Student: How does a binder hold a surface that mixes charged, water-loving arginines with histidines and small nonpolar patches?

Tutor: That is the problem posed by this helix-turn-helix DNA binding domain protein from Caudoviricetes. Every structure and binding change we discuss is computed, with none measured in a lab.

Student: The target sequence is METTWTDDTPDNSTIGRTPAQIEALIDELKANPGKWAVYSEHVSRGAARQRVHSLKSSPSYADYPLIWRTKRTEPGNVHAPVQVLVCWAAE

The starting minibinder is QSIRELIDELIRRVREIIRANGKPSERAQRLVDAIVDAYRRGASAETLVYIYDEEEDDEPDEAADGASSDVDFLIYNVIDNVLYRIVDLASQ

A model of the two together, with the target as the first chain:
């Protein structure tokens, strides 16, 4: 699985990543510290925040120095999707 | 249905969530209050969405230790629902 950067929006899906996809994502993030990847996209800010909460505690991710954020794709537009973003903490 | 009635619904549903599930984090409570206060001051529907989106931009990492209960997420879901409907009503 190739890490998608910036303009490619993933499906608005609740399906998690396979172990191989997780390993590939981690490798890409570690190789690009401080650079933000779109992890997933959600219909509302509440949904995105709930996803981040579960991701932070996931054993697949908890041991890595990851930063998670949510960001509405069009500020002030409640109909615009909300992205979950992830990066490997810069030094 | 009016925007005022939607704001009244937000207040009522948040109270019901708190009664049934317990007290939310201080952050979630301030968010609800900020949205309600902004409406009462005449803020546009778009401004209410900005308030919701910006409340947490000052804190790049939400409480990672899970101190917030599931109550907060129930409240966020109500805010999502009500703001969606307020914006749709205002656009008619």
């Amino acid at each position: 699985m190739e890490t998608t950067w910036t303009d490619d929006t993933p499906d608005n899906s609740t399906i998690g990543r396979t172990p191989a996809q997780i390993e590939a994502l981690i490798d890409e993030l570690k190789a690009n510290p401080g650079k933000w990847a779109v992890y997933s996209e959600h219909v509302s800010r509440g949904a995105a925040r709930q996803r981040v909460h579960s991701l932070k505690s996931s054993p697949s991710y908890a041991d890595y120095p990851l930063i998670w954020r949510t960001k509405r794709t069009e500020p002030g537009n409640v109909h615009a999707p909300v992205q979950v973003l992830v990066c490997w903490a810069a030094e | 249905q009016s925007i005022r009635e939607l704001i009244d619904e937000l207040i009522r549903r948040v109270r019901e969530i708190i009664r049934a599930n317990g007290k939310p984090s201080e952050r979630a409570q301030r968010l609800v209050d900020a949205i309600v206060d902004a409406y009462r001051r005449g803020a546009s529907a778009e401004t209410l969405v900005y308030i919701y989106d910006e409340e947490e931009d000052d804190e790049p990492d939400e409480a990672a230790d899970g101190a917030s209960s599931d109550v907060d997420f129930l409240i966020y879901n109500v805010i999502d629902n009500v703001l969606y409907r307020i914006v749709d009503l205002a656009s008619q």

Each step makes swaps in the best binder so far, the reference. The start has no reliable pose, so the contacts of its loop residue Glu56 are unknown. Is E56K a predicted upgrade?

Tutor: No, more of a sidegrade. Reversing this charge leaves the pose unresolved, and we keep the start.

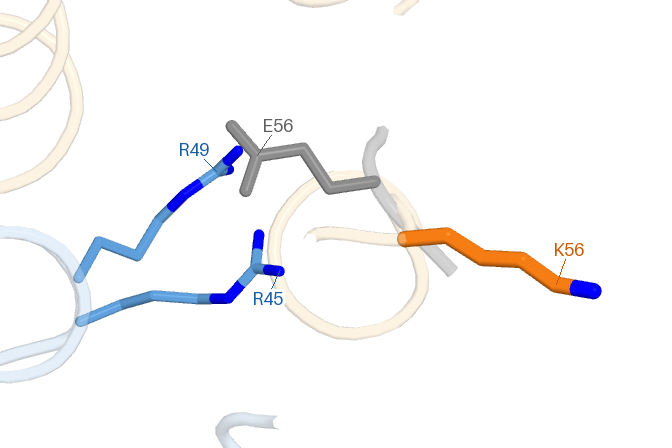
E56K near target Arg45 and Arg49, with the old side chain gray, the new one orange and target residues blue. These views use one predicted model apiece and draw its polar contacts as dashes; some don't hold up in repeat predictions, and the text doesn't count them.

Student: Ser69, in binder helix 4, also lacks known contacts. Is complex formation favoured or disfavoured by S69Y?

Tutor: Favoured in the prediction, making this the reference. Tyr69 lies against target His53, and its broad ring may help settle the pose.

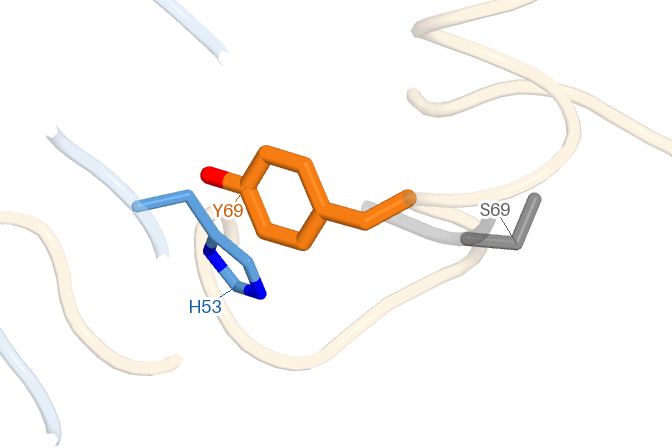
S69Y beside target His53.

Student: Binder Glu56 now forms a salt bridge with target Arg45 and touches Arg49. Would E56V strengthen the grip?

Tutor: No, predicted binding stays roughly where it was, as does the reference. The pose shifts, with Val56 resting on target Arg45. Binder Asp53 takes over the salt bridge, perhaps compensating.

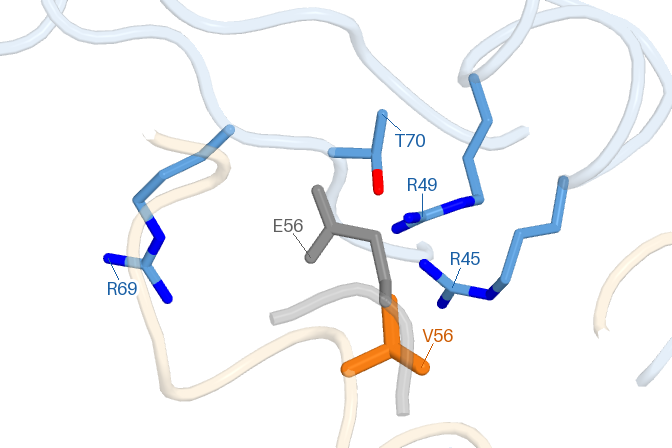
E56V with target Arg45, Arg49, Arg69 and Thr70.

Student: Binder Pro60 grazes target Lys56, while Tyr84 in helix 4 contacts target Val78 and hydrogen-bonds to His79. Is P60E+Y84V an upgrade?

Tutor: Yes, a predicted upgrade, and both carry forward. Glu60 has no lasting contact, and Val84 keeps only target Val78. Two valines make a reasonable nonpolar match, but neither swap can be credited alone.

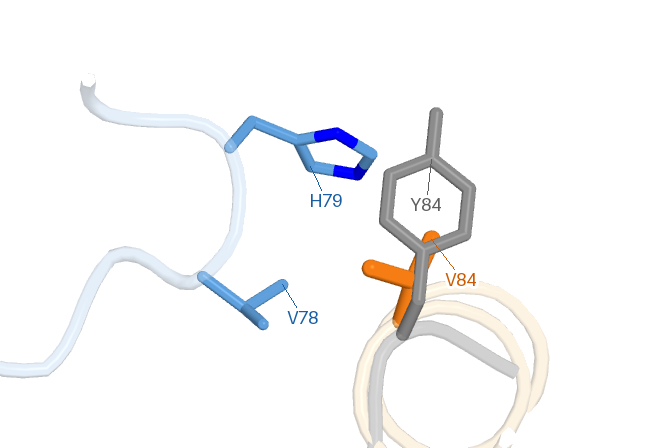
Y84V beside target Val78 and His79.

Student: Binder Asp61 has no stable partner. In helix 4, Tyr76 rests on target Arg49, and Asp80 hydrogen-bonds to target Ser44 and the Gly46 backbone. Does D61L+Y76Q+D80Y favour the complex?

Tutor: It is strongly disfavoured in the prediction, and we discard it. No reliable pose remains. Replacing a small hydrogen-bond acceptor with a bulky ring at 80 is a plausible cause, though three residues change together.

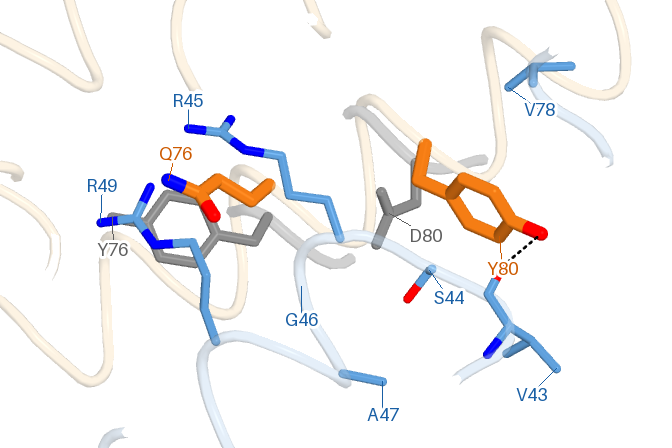
D80Y and Y76Q with target Val43 through Ala47, Arg49 and Val78.

Student: Binder Tyr76 still meets target Arg49, and Asp88 in helix 4 hydrogen-bonds to target His79. Would Y76H+D88A strengthen the grip?

Tutor: No, it weakens the predicted grip, so the reference stands. His76 adds a hydrogen bond to target Arg49, but Ala88 loses its partner, and binder Phe73 leaves target Arg49 and His53. Those losses may outweigh the gain.

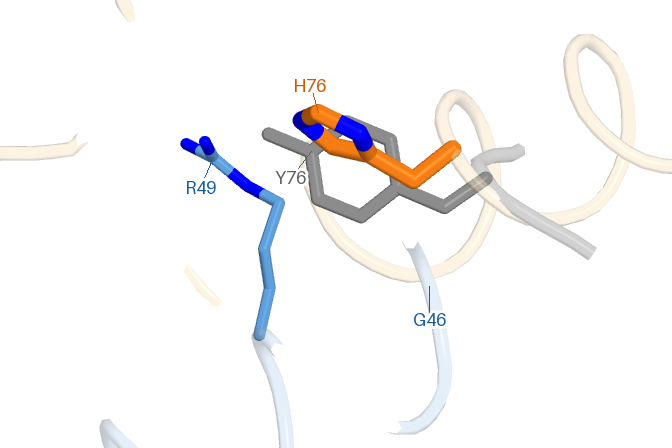
Y76H with target Gly46 and Arg49.

Student: Is E55R+D61A+Y76L an upgrade? Binder loop residues Glu55 and Asp61 hold nothing steadily, and Tyr76 touches target Arg49.

Tutor: Yes, a predicted upgrade, and our new reference. Leu76 covers target Gly46 as well as Arg49, Arg55 bonds to target Arg45 through its backbone, and Ala61 stays free. Leucine may fit the space that glycine leaves open, though its contribution isn't isolated.

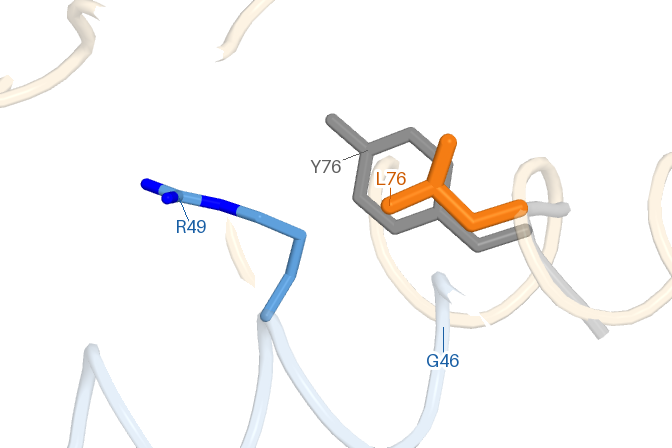
Y76L with target Gly46 and Arg49.

Student: Binder loop residue Asp65 has no regular contact, and Val87 in helix 4 leans on target Val78. Is the complex favoured by D65E+V87S?

Tutor: Favoured, the prediction says, so both stay. Glu65 finds no partner, and Ser87 only brushes target Val78, which explains little. The gain may lie elsewhere: binder Val49 reaches target Arg72, and binder Asp53 pairs with target Arg45.

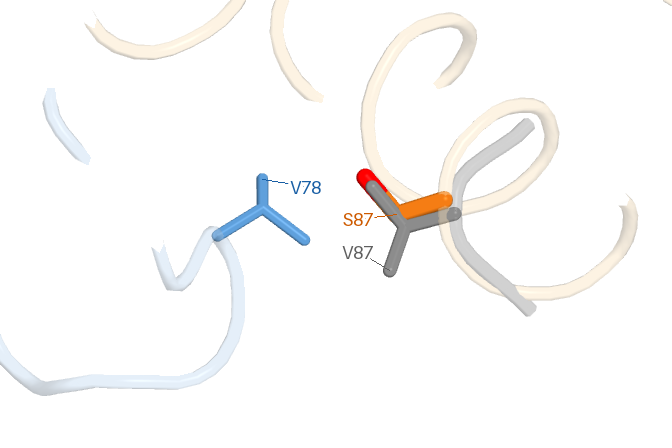
V87S beside target Val78.

Student: Tyr52, in binder helix 3, lies against target Arg45. Would Y52F strengthen the grip?

Tutor: No, it greatly weakens predicted binding and is dropped. Phe52 merely skims target Arg72, while binder Asp57, Phe73 and Leu76 each lose a contact. Only a hydroxyl is removed, so that group may help seat the interface.

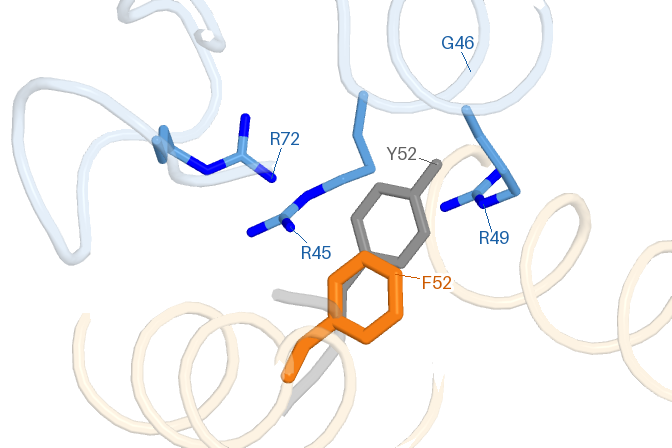
Y52F with target Arg45, Gly46, Arg49 and Arg72.

Student: Binder loop residue Glu59 hydrogen-bonds to the backbone of target Trp68, and Tyr69 meets target His53. Is E59L+Y69W an upgrade?

Tutor: No, a predicted downgrade, which we leave behind. Trp69 spreads over target Arg49, Gln50 and His53, but Leu59 hardly reaches Arg45 and Arg49. Binder Asp57 also loses its bonds to target Arg45 and Thr70. The extra packing may not repay the lost polar contacts.

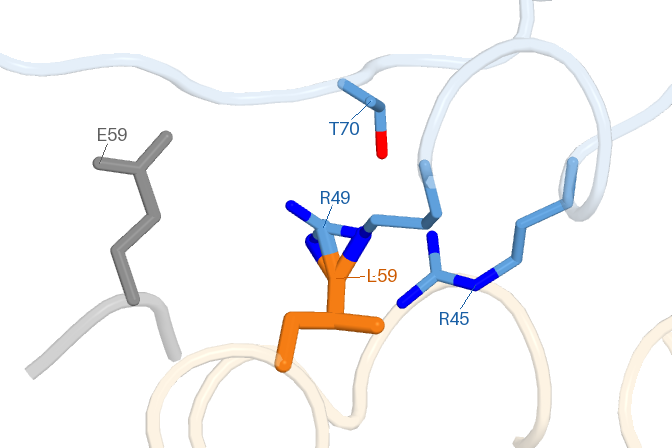
E59L with target Arg45, Arg49 and Thr70, the old binder overlaid on the new pose.

Student: Binder loop residue Glu62 forms a salt bridge with target Arg49, and Tyr69 remains on target His53. Does E62W+Y69Q favour the complex?

Tutor: It is heavily disfavoured in the model, so neither is kept. Gln69 still touches target His53, and Trp62 lies on target Arg49 without offering an opposite charge. Losing that salt bridge may contribute, as may binder Asp57 releasing target Thr70.

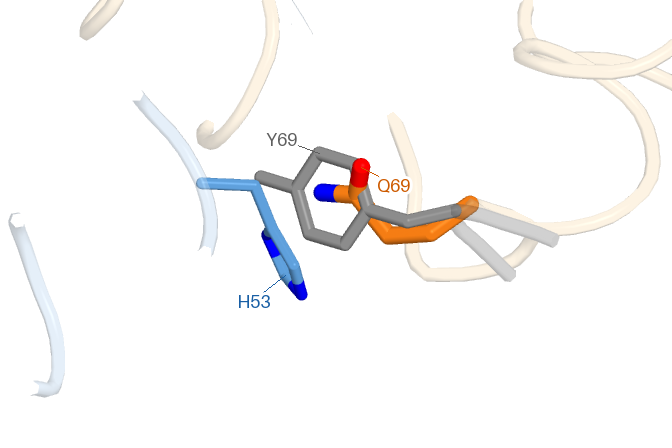
Y69Q beside target His53.

Student: Asp53, in binder helix 3, forms salt bridges with target Arg45 and Arg72, and Glu56 forms one with target Arg49. Would D53E+E56Q strengthen the grip?

Tutor: No, the predicted grip is far weaker, and the reference holds. The pose becomes uncertain. One swap lengthens an acid and the other neutralises one. Since position 56 tolerated valine earlier, reach at 53 may matter, but that was a different reference.

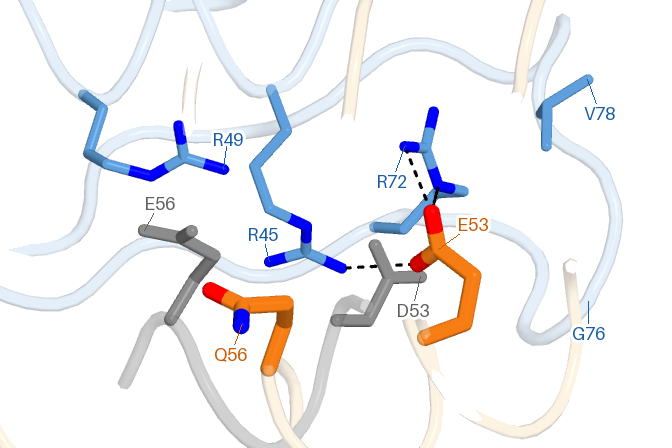
D53E and E56Q with target Arg45, Arg49, Arg72, Gly76 and Val78.

Student: Binder Tyr52 and Glu56 both touch target Arg45, and Glu56 pairs with target Arg49. Is Y52R+E56V an upgrade?

Tutor: No, a large predicted downgrade, and we reject it. Arg52 puts positive charge beside target Arg45, which probably repels it. The pose shifts, Val56 meets target Arg69, and binder Asp80 loses its bond to target Ser44.

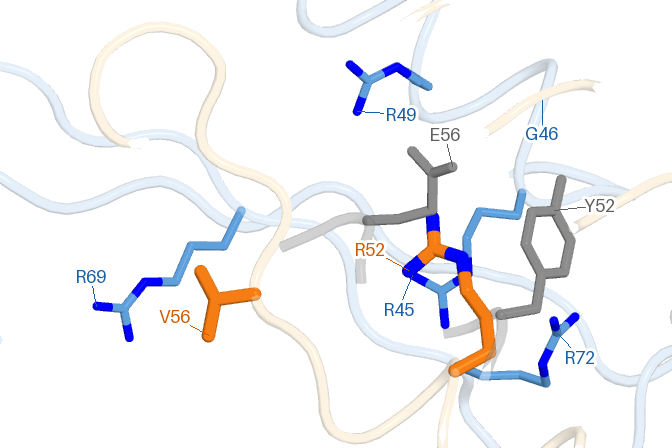
Y52R and E56V with target Arg45, Gly46, Arg49, Arg69 and Arg72.

Student: Arg27, in binder helix 2, sits near the like-charged target Arg49, and Glu46 in helix 3 touches target Gly76. Is the complex favoured or disfavoured by R27L+E46Y?

Tutor: Neither; predicted formation is about the same, and the reference stays. Leu27 removes the close like charge, and Tyr46 covers target Pro75 and Gly76. Binder Asp53 loses its salt bridge to target Arg45, possibly cancelling any benefit.

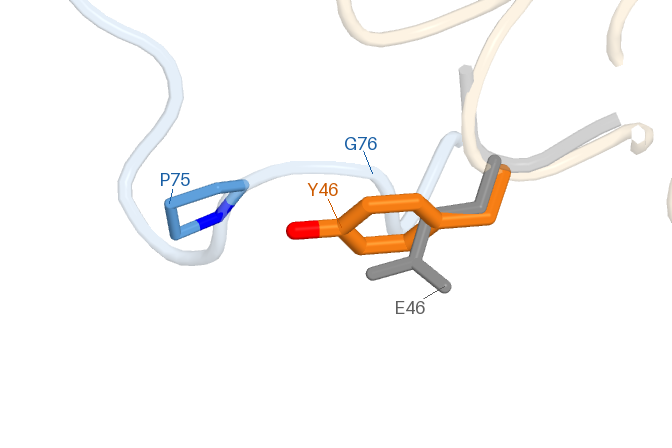
E46Y beside target Pro75 and Gly76.

Student: Tyr50, in binder helix 3, rests on target Pro75 and Gly76, while Arg55 now lacks a steady partner. Would Y50R+R55E strengthen the grip?

Tutor: Yes, it strengthens predicted binding, and we adopt both. Arg50 keeps target Pro75, Glu55 makes a backbone hydrogen bond to target Arg45, and binder Tyr52 bonds to the target Gly46 backbone. Restoring an acid near arginines plausibly helps, though the swaps aren't separated.

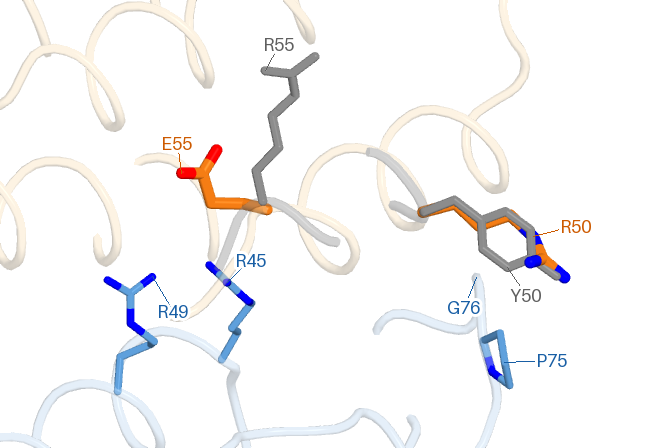
Y50R and R55E with target Arg45, Arg49, Pro75 and Gly76.

Student: Binder loop residue Pro24 makes no lasting contact, and Tyr69 still lies on target His53. Is P24A+Y69A an upgrade?

Tutor: Yes, a predicted upgrade, giving a new reference. Ala24 stays clear, and Ala69 scarcely touches target His53. The contacts don't explain the gain, but the ring that helped earlier appears dispensable here.

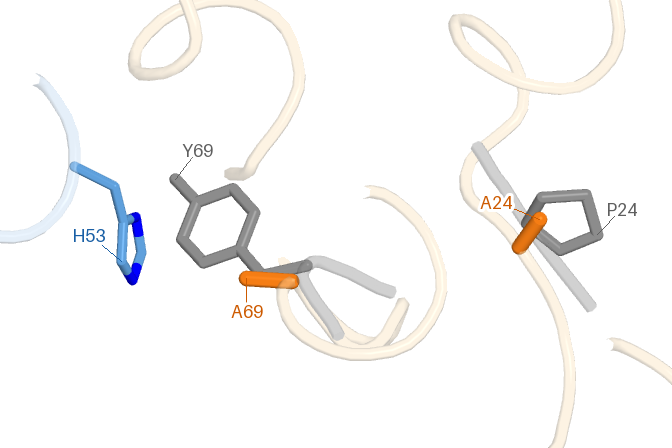
Y69A and P24A, with target His53.

Student: Binder Tyr52 now packs against target Arg45, bonds to it through its backbone, and hydrogen-bonds to the target Gly46 backbone. Does Y52F favour the complex in this setting?

Tutor: It is sharply disfavoured in the prediction and isn't kept. Phe52 retains both contacts with target Arg45 but loses the Gly46 bond. The hydroxyl again seems important, although this bond cannot explain the earlier Y52F result, whose reference lacked it.

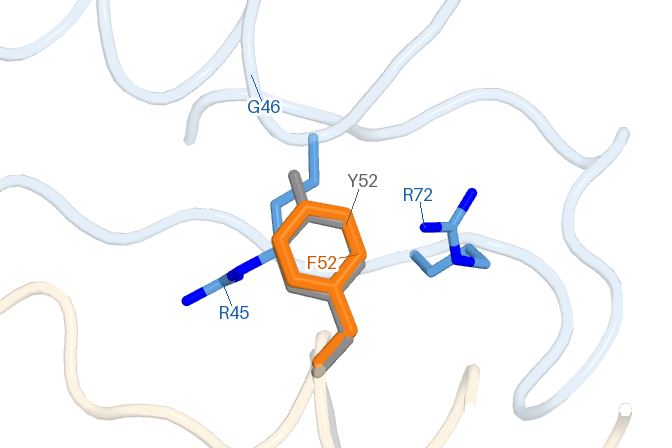
Y52F with target Arg45, Gly46 and Arg72.

Student: Which design is best overall?

Tutor: The reference reached with P24A+Y69A. It has a confidently modelled interface and is predicted to bind far better than the start. Its sequence is QSIRELIDELIRRVREIIRANGKASERAQRLVDAIVDAYRRGASAETLVRIYDEEEDDEEAEAAEGASADVDFLILNVIDNVLVRISDLASQ

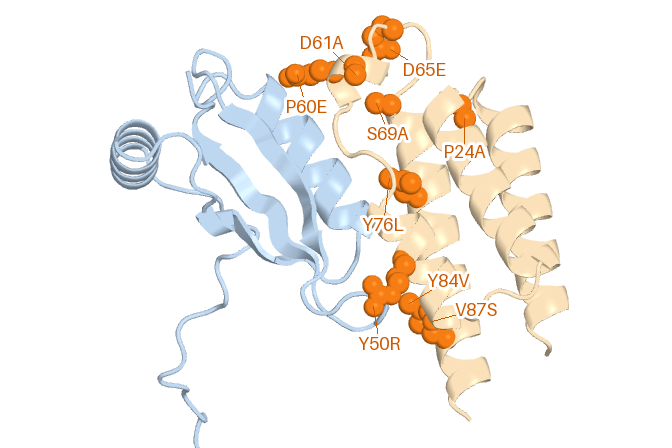
The final complex, with the target pale blue, the binder pale orange and side chains that differ from the start as orange spheres.

Student: So what does this target want from a binder?

Tutor: The predictions favour acids facing its arginines. Binder Asp53 pairs with target Arg72, while binder Glu55, Asp57 and Glu59 share target Arg45 and Arg49. The clearest single preference is tyrosine at binder position 52, with its ring on target Arg45 and its hydroxyl available for bonding.

The favoured design also uses nonpolar packing: binder Phe73 on target Arg49, Gln50 and His53, binder Leu76 on target Gly46 and Arg49, and binder Val49 and Val84 on target Val78. Short acids supply hydrogen bonds, from binder Asp80 to target Ser44 and Gly46, and from binder Asp88 to target His79. Binder position 69 can be small once the rest is in place.

The predictions argue against phenylalanine at binder position 52 and, from combined swaps only, against arginine there, a longer acid at 53, or trading the acids at 59, 62, 80 and 88 for uncharged side chains.